A binder for this site on a Geminicoccus monooxygenase faces a problem of mixed chemistry. Leucine, methionine and phenylalanine side chains share a set of helices and loops with acidic and basic groups, and covering the greasy parts risks cutting nearby charges off from water.

The target sequence: MNHMILVFDFPFDGPWGDEMAAASQGLAEDISTEQGLVWKIWTENRLTKRIGGVHLFNDRDAALRFRDKHLARLKSLGLKDIFAQVYEVNEPLSQITRAPI

The starting nanobody: DVQLVESGGGLVQPGGSLRLSCAASGDVSRVLLYGWYRQAPGKQRELVATILFGGLKDYADSVKGRFTISRDNAKNTVYLQMNSLRPEDTAVYYCNALAVHGGSGDYDYWGQGTLVTVSS

Every structure and outcome here reflects a prediction model's view of the interface, and none was measured in a lab. Numbering is sequential along each chain, with no antibody scheme applied.

At the start, the binder's Leu32, Leu33 and Leu52 gathered around target Leu77, while its Phe53 and Val100 met target Leu27. Salt bridges joined binder Arg30 to target Asp30, and binder Asp106 to target Arg73. This design was the first running best, the parent on which mutations were tried.

## Variant 1: positions 32 and 100

With tryptophan in place of Leu32 and asparagine in place of Val100, predicted affinity was far lower. Both original residues, in CDR1 and CDR3 respectively, had rested on target Leu27, and the variant had no reliable pose. Added bulk or polarity may have spoiled that packing.

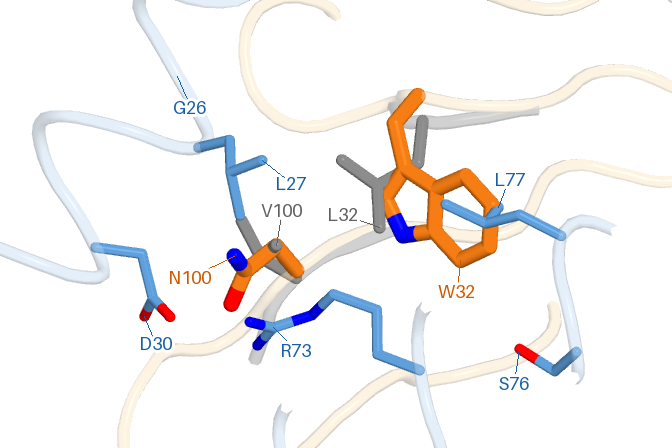
Trp32 and Asn100 (orange) replace the old side chains (gray) near target Leu27, Asp30 and Leu77 (blue). Each close-up shows one of several predicted models, with close polar atoms joined by dashes; a bond that most other predictions lack is treated as absent in the text.

## Variant 2: positions 32, 54, 100 and 103

Phenylalanine in place of Leu32, leucine in place of Val100 and serines in place of Gly54 and Gly103 gave a design predicted to bind much worse. It could not be placed with confidence. The glycines had only grazed the target, so crowding around target Leu27 is plausible, though lost loop flexibility could also matter.

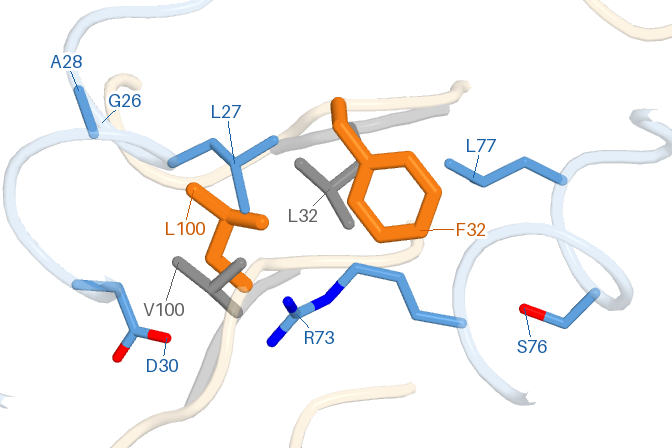
Phe32 and Leu100 near target Leu27, Asp30 and Arg73.

## Variant 3: positions 29, 53, 100 and 103

Predicted affinity was much lower with aspartate in place of Ser29, leucine in place of Phe53 and phenylalanines in place of Val100 and Gly103. The Phe53 ring in CDR2 had covered target Met20, Ala23 and Leu27. Without a trustworthy pose, losing that ring and enlarging CDR3 both remained suspects.

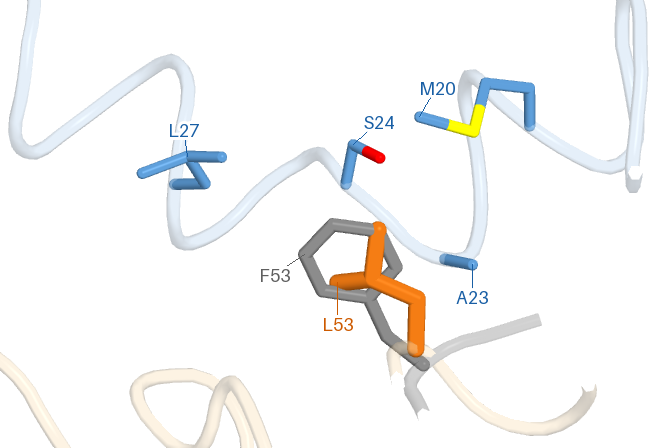
Leu53 near target Met20, Ala23 and Leu27.

## Variant 4: positions 33 and 100

Carrying glutamate in place of Leu33 and isoleucine in place of Val100, this variant was predicted to bind worse. Its placement was uncertain. Leu33 had leaned on target Leu77, probably a poor neighbour for a carboxylate, and isoleucine added bulk where valine had met target Leu27 and Asp30.

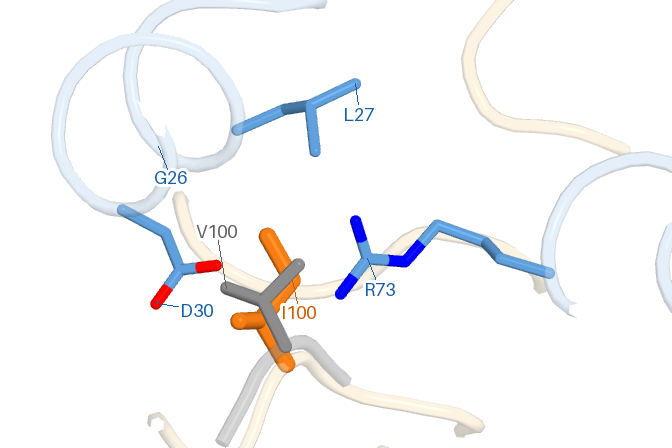
Ile100 near target Leu27, Asp30 and Arg73.

## Variant 5: positions 103 and 106

Glutamates in place of Gly103 and Asp106 left predicted affinity far lower. Gly103 had brushed target Lys69, and Asp106 had paired with target Arg73. Acids might seem suited to both, yet no dependable pose emerged. Perhaps the salt bridge needed the shorter side chain, or target Asp30 repelled the extra charge.

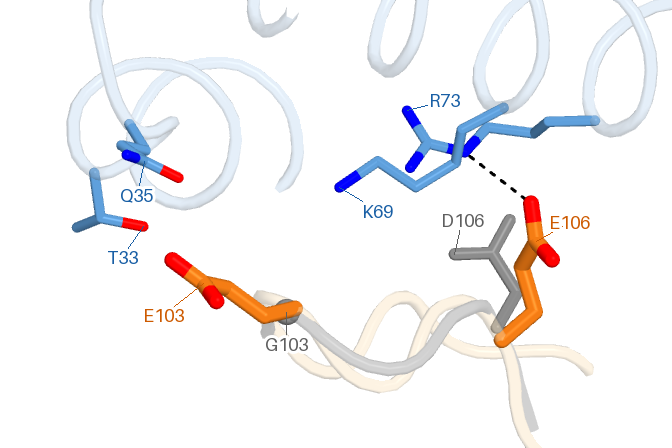
Glu103 and Glu106 near target Lys69 and Arg73.

## Variant 6: positions 32, 52 and 102

The nanobody was predicted to bind worse with phenylalanine in place of Leu32, valine in place of Leu52 and serine in place of Gly102. Both leucines had touched target Leu77, and the glycine backbone had hydrogen-bonded to target Asp30. The new arrangement was too uncertain to show which change mattered.

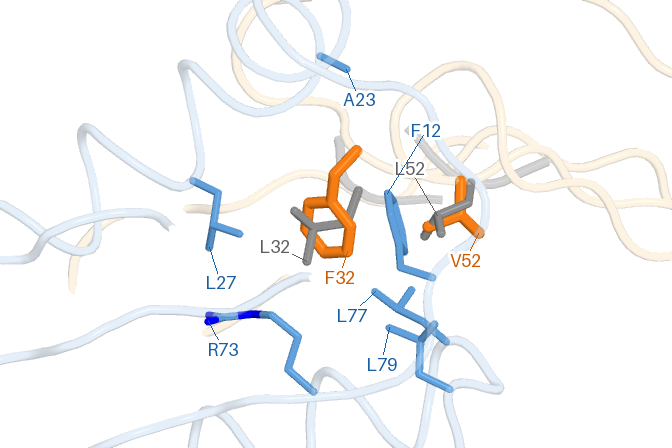
Phe32 and Val52 near target Leu27, Leu77 and Leu79.

## Variant 7: positions 52 and 56

With isoleucine in place of Leu52 and asparagine in place of Leu56, predicted affinity was far higher, and this became the running best. Ile52 kept the contact with target Leu77 and also reached target Leu79. Leu56 had lacked a steady partner, whereas Asn56 lay against target Phe12 and hydrogen-bonded to the backbone of target Gly14.

Binder Phe53 now sat among target Phe12, Pro15, Met20 and Leu77. Together, the mutations seem to have seated CDR2 against the target's loops, where a small amide can satisfy exposed backbone.

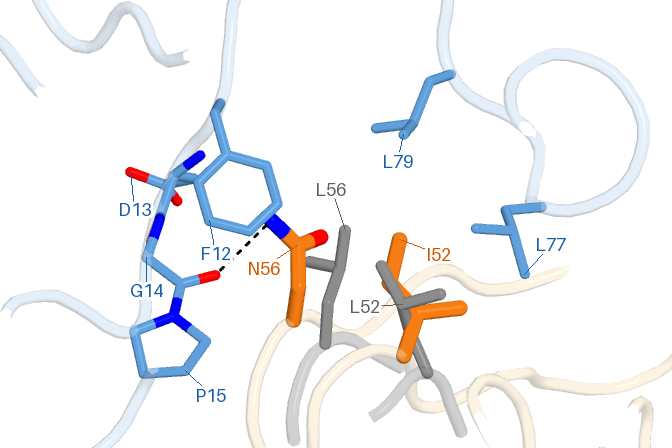
Ile52 and Asn56 near target Phe12, Gly14 and Leu79.

## Variant 8: positions 52, 98 and 103

Leucine in place of Ile52, phenylalanine in place of Leu98 and isoleucine in place of Gly103 lowered predicted affinity. Phe98 added a contact with target Arg73, and Ile103 found no steady partner. Position 52 lost target Leu79, while binder Phe53 shifted off target Phe12 and Pro15, suggesting that isoleucine had helped position CDR2.

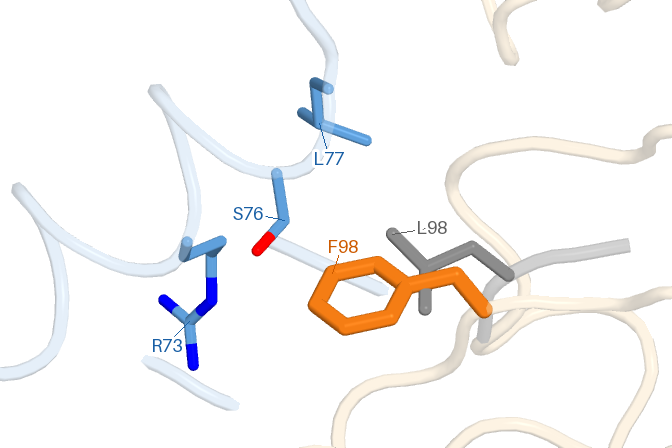
Phe98 near target Arg73, Ser76 and Leu77.

## Variant 9: positions 30, 31, 53 and 55

This variant had serines in place of Arg30 and Val31, leucine in place of Phe53 and isoleucine in place of Gly55, and was predicted to bind far worse. No convincing pose remained. Removing both the salt bridge to target Asp30 and a well-surrounded ring may explain the loss.

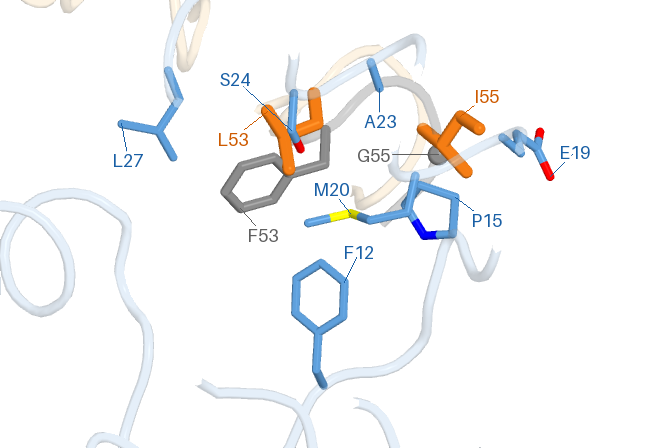
Leu53 and Ile55 near target Phe12, Pro15 and Met20.

## Variant 10: positions 32, 53, 55 and 102

Valine in place of Leu32, leucine in place of Phe53, glutamate in place of Gly55 and aspartate in place of Gly102 sent predicted affinity much lower. The pose was unresolved. Two packing side chains had shrunk, and the new acids may have been unwelcome near target Glu19 and Asp30.

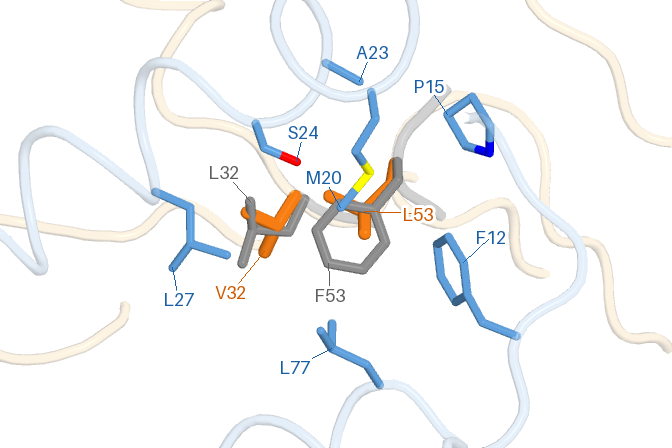
Val32 and Leu53 near target Met20, Leu27 and Leu77.

## Variant 11: positions 30, 55, 102 and 104

Given tyrosine in place of Arg30, lysine in place of Gly55, proline in place of Gly102 and arginine in place of Ser104, the nanobody was predicted to bind better. All four mutations entered the running best.

Tyr30 gave up the salt bridge to target Asp30 and lay over target Gly26, where the absence of a side chain leaves room for a ring. Lys55 formed a new bridge to target Glu19. Pro102 traded a backbone hydrogen bond for packing along target Gly26, Glu29 and Asp30, while Arg104 only skimmed that aspartate. Charge pairing and a stiffer CDR3 may both have helped.

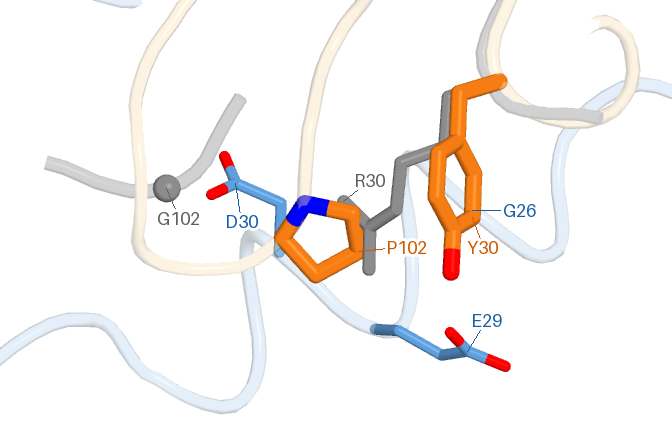
Tyr30 and Pro102 near target Gly26, Glu29 and Asp30.

## Variant 12: positions 100, 102 and 106

Arginine in place of Val100, histidine in place of Pro102 and glutamate in place of Asp106 made predicted affinity far lower. Arg100 lost valine's contact with target Leu27 and approached target Lys69 and Arg73, which probably repelled it. His102 moved to target Thr33, and Glu106 hydrogen-bonded to target Ser76 instead of bridging to target Arg73.

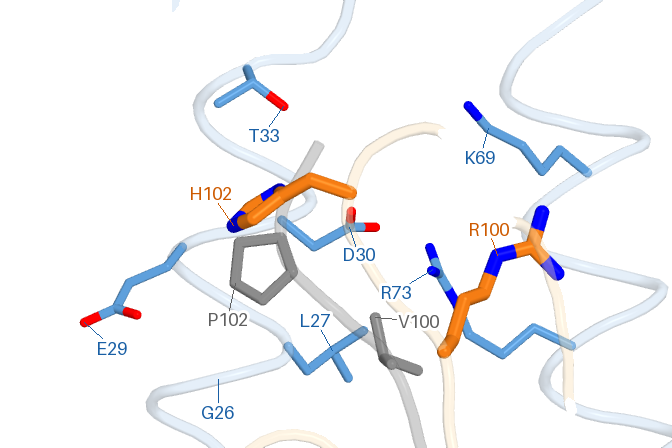
Arg100 and His102 near target Thr33, Lys69 and Arg73.

## Variant 13: positions 28, 29 and 98

With threonine in place of Val28, glutamine in place of Ser29 and lysine in place of Leu98, the design was predicted to bind better and became the running best. Positions 28 and 29 had no steady contact before or after. Position 98 moved from target Leu77 to Ser76, and binder Asp106 no longer sat close to target Asp30. That may have eased repulsion, but some packing was also lost, and the contacts do not clearly explain the gain.

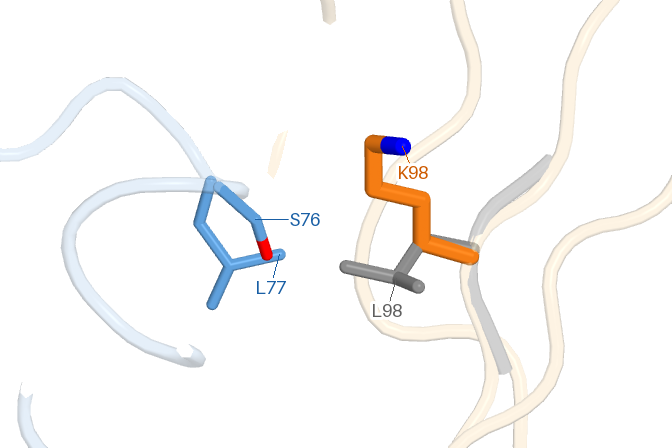
Lys98 near target Ser76 and Leu77.

## Variant 14: positions 33 and 53

Isoleucine in place of Leu33 and arginine in place of Phe53 yielded a much lower predicted affinity. Both old side chains had touched target Leu77, and the variant found no credible pose. A charge in the ring's nonpolar niche is a likely cause, although branching at position 33 could have contributed.

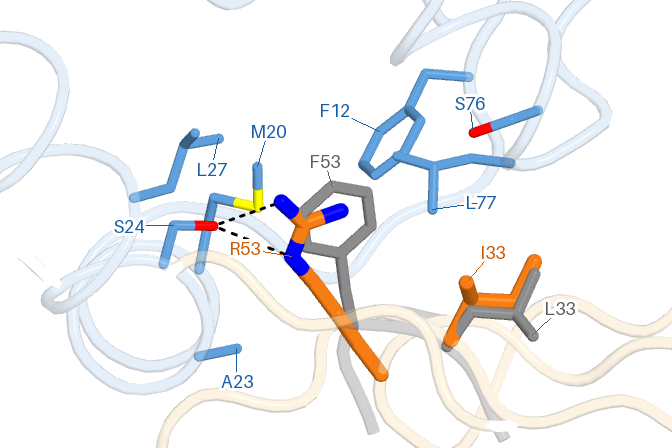
Ile33 and Arg53 near target Phe12, Met20 and Leu77.

## Variant 15: positions 100 and 106

A variant with isoleucine in place of Val100 and glutamate in place of Asp106 was predicted to bind far worse. Ile100 lost target Leu27, and Glu106 still touched target Arg73 but without the salt bridge. Each mutation added just one carbon, suggesting a tight size limit at one or both positions.

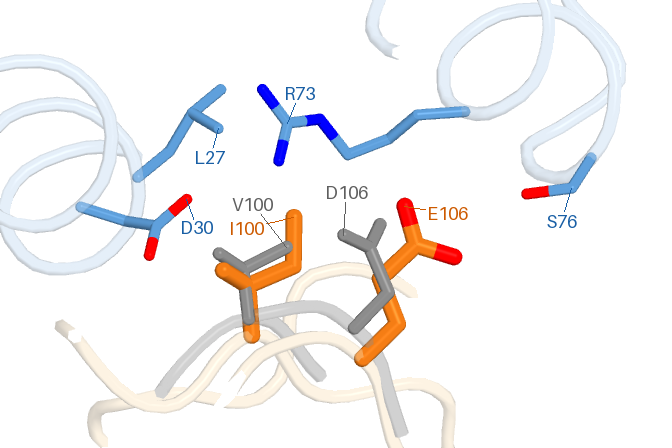
Ile100 and Glu106 near target Leu27, Asp30 and Arg73.

## Variant 16: positions 53, 56 and 103

With leucine in place of Phe53, arginine in place of Asn56 and histidine in place of Gly103, predicted affinity was much lower. Leu53 fell short of target Leu77, and Arg56 lost the hydrogen bond to target Gly14. His103 kept a backbone hydrogen bond to target Asp30 and added contact with target Thr33, apparently too little to compensate.

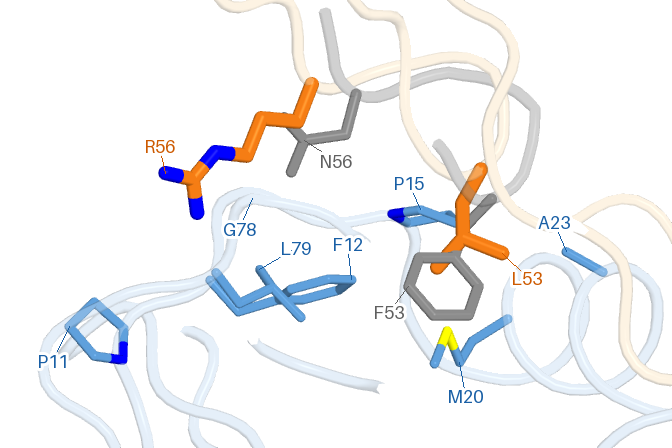
Leu53 and Arg56 near target Phe12, Pro15 and Leu79.

## Variant 17: positions 30 and 53

Phenylalanine in place of Tyr30 and leucine in place of Phe53 produced a design predicted to bind worse. Phe30 still covered target Gly26, but Leu53 again missed target Leu77, even as binder Ile52 and Lys98 picked it up. This points toward the lost ring at 53, without excluding a role for tyrosine's hydroxyl.

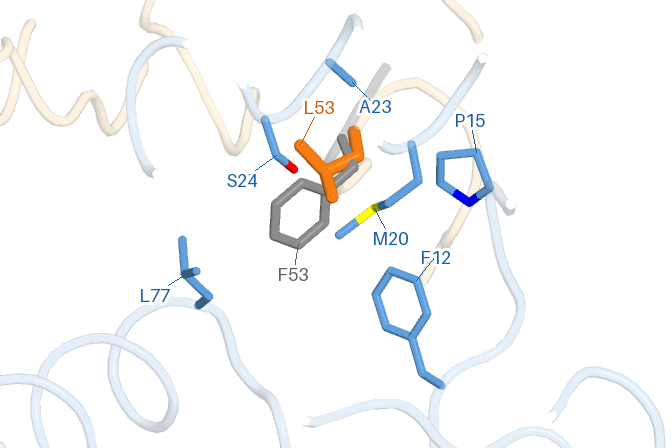
Leu53 near target Phe12, Met20 and Leu77.

## Variant 18: positions 53, 56, 105 and 106

Leucine in place of Phe53, aspartates in place of Asn56 and Gly105, and alanine in place of Asp106 left predicted affinity far lower. Leu53 lost target Leu77, Asp56 lacked the bond to target Gly14, and Ala106 could not pair with target Arg73. Asp105 found no steady partner, so an acid one position along did not restore the bridge.

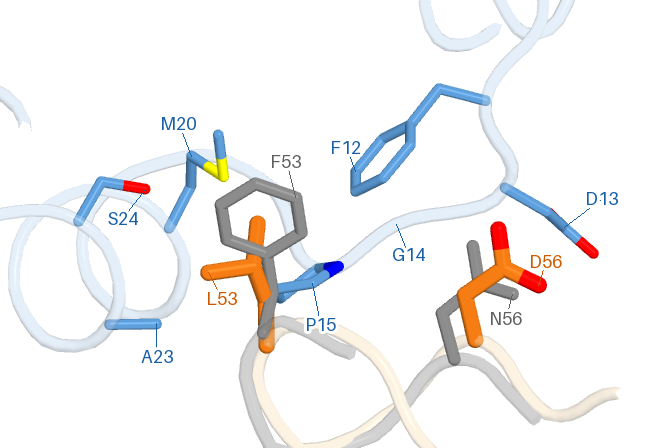
Leu53 and Asp56 near target Phe12, Gly14 and Met20.

## What this target wants

Variant 13 was the overall best, predicted to bind far better than the start. It carried Thr28, Gln29, Tyr30, Ile52, Lys55, Asn56, Lys98, Pro102 and Arg104.

Its sequence: DVQLVESGGGLVQPGGSLRLSCAASGDTQYVLLYGWYRQAPGKQRELVATIIFGKNKDYADSVKGRFTISRDNAKNTVYLQMNSLRPEDTAVYYCNAKAVHPGRGDYDYWGQGTLVTVSS

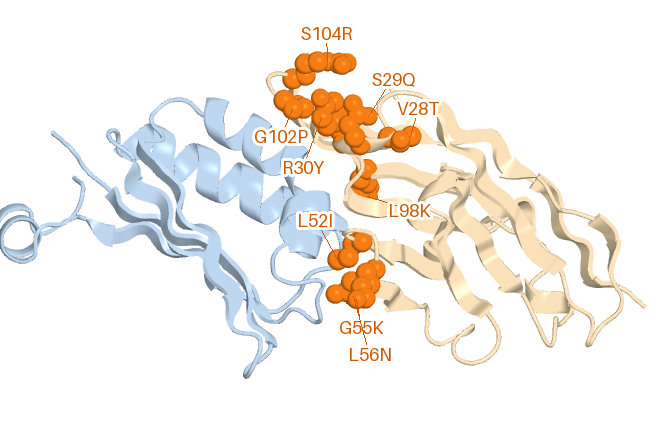
The final complex, with the target pale blue, the binder pale orange and side chains that differ from the start as orange spheres.

Because mutations always came in groups, preferences at single positions are inferences. The predictions favor a closely fitted nonpolar core. Binder Phe53 spanned target Phe12, Pro15, Met20, Ala23 and Leu77, with binder Leu32 and Leu33 also on that leucine, Ile52 on target Leu79 and compact Val100 on target Leu27.

Around that core, they favor polar groups with suitable reach: asparagine at 56 for the backbone of target Gly14, lysine at 55 for target Glu19 and aspartate at 106 for target Arg73. A ring at 30 and proline at 102 suited the helix at target Gly26, with the backbone at 103 bonding to target Asp30.

The predictions argue against resizing binder Leu32, enlarging Val100, lengthening Asp106, trading away the Phe53 ring or putting charge at 33, 53 or 100. On this surface, even a chemically similar side chain was often part of a design predicted to bind worse.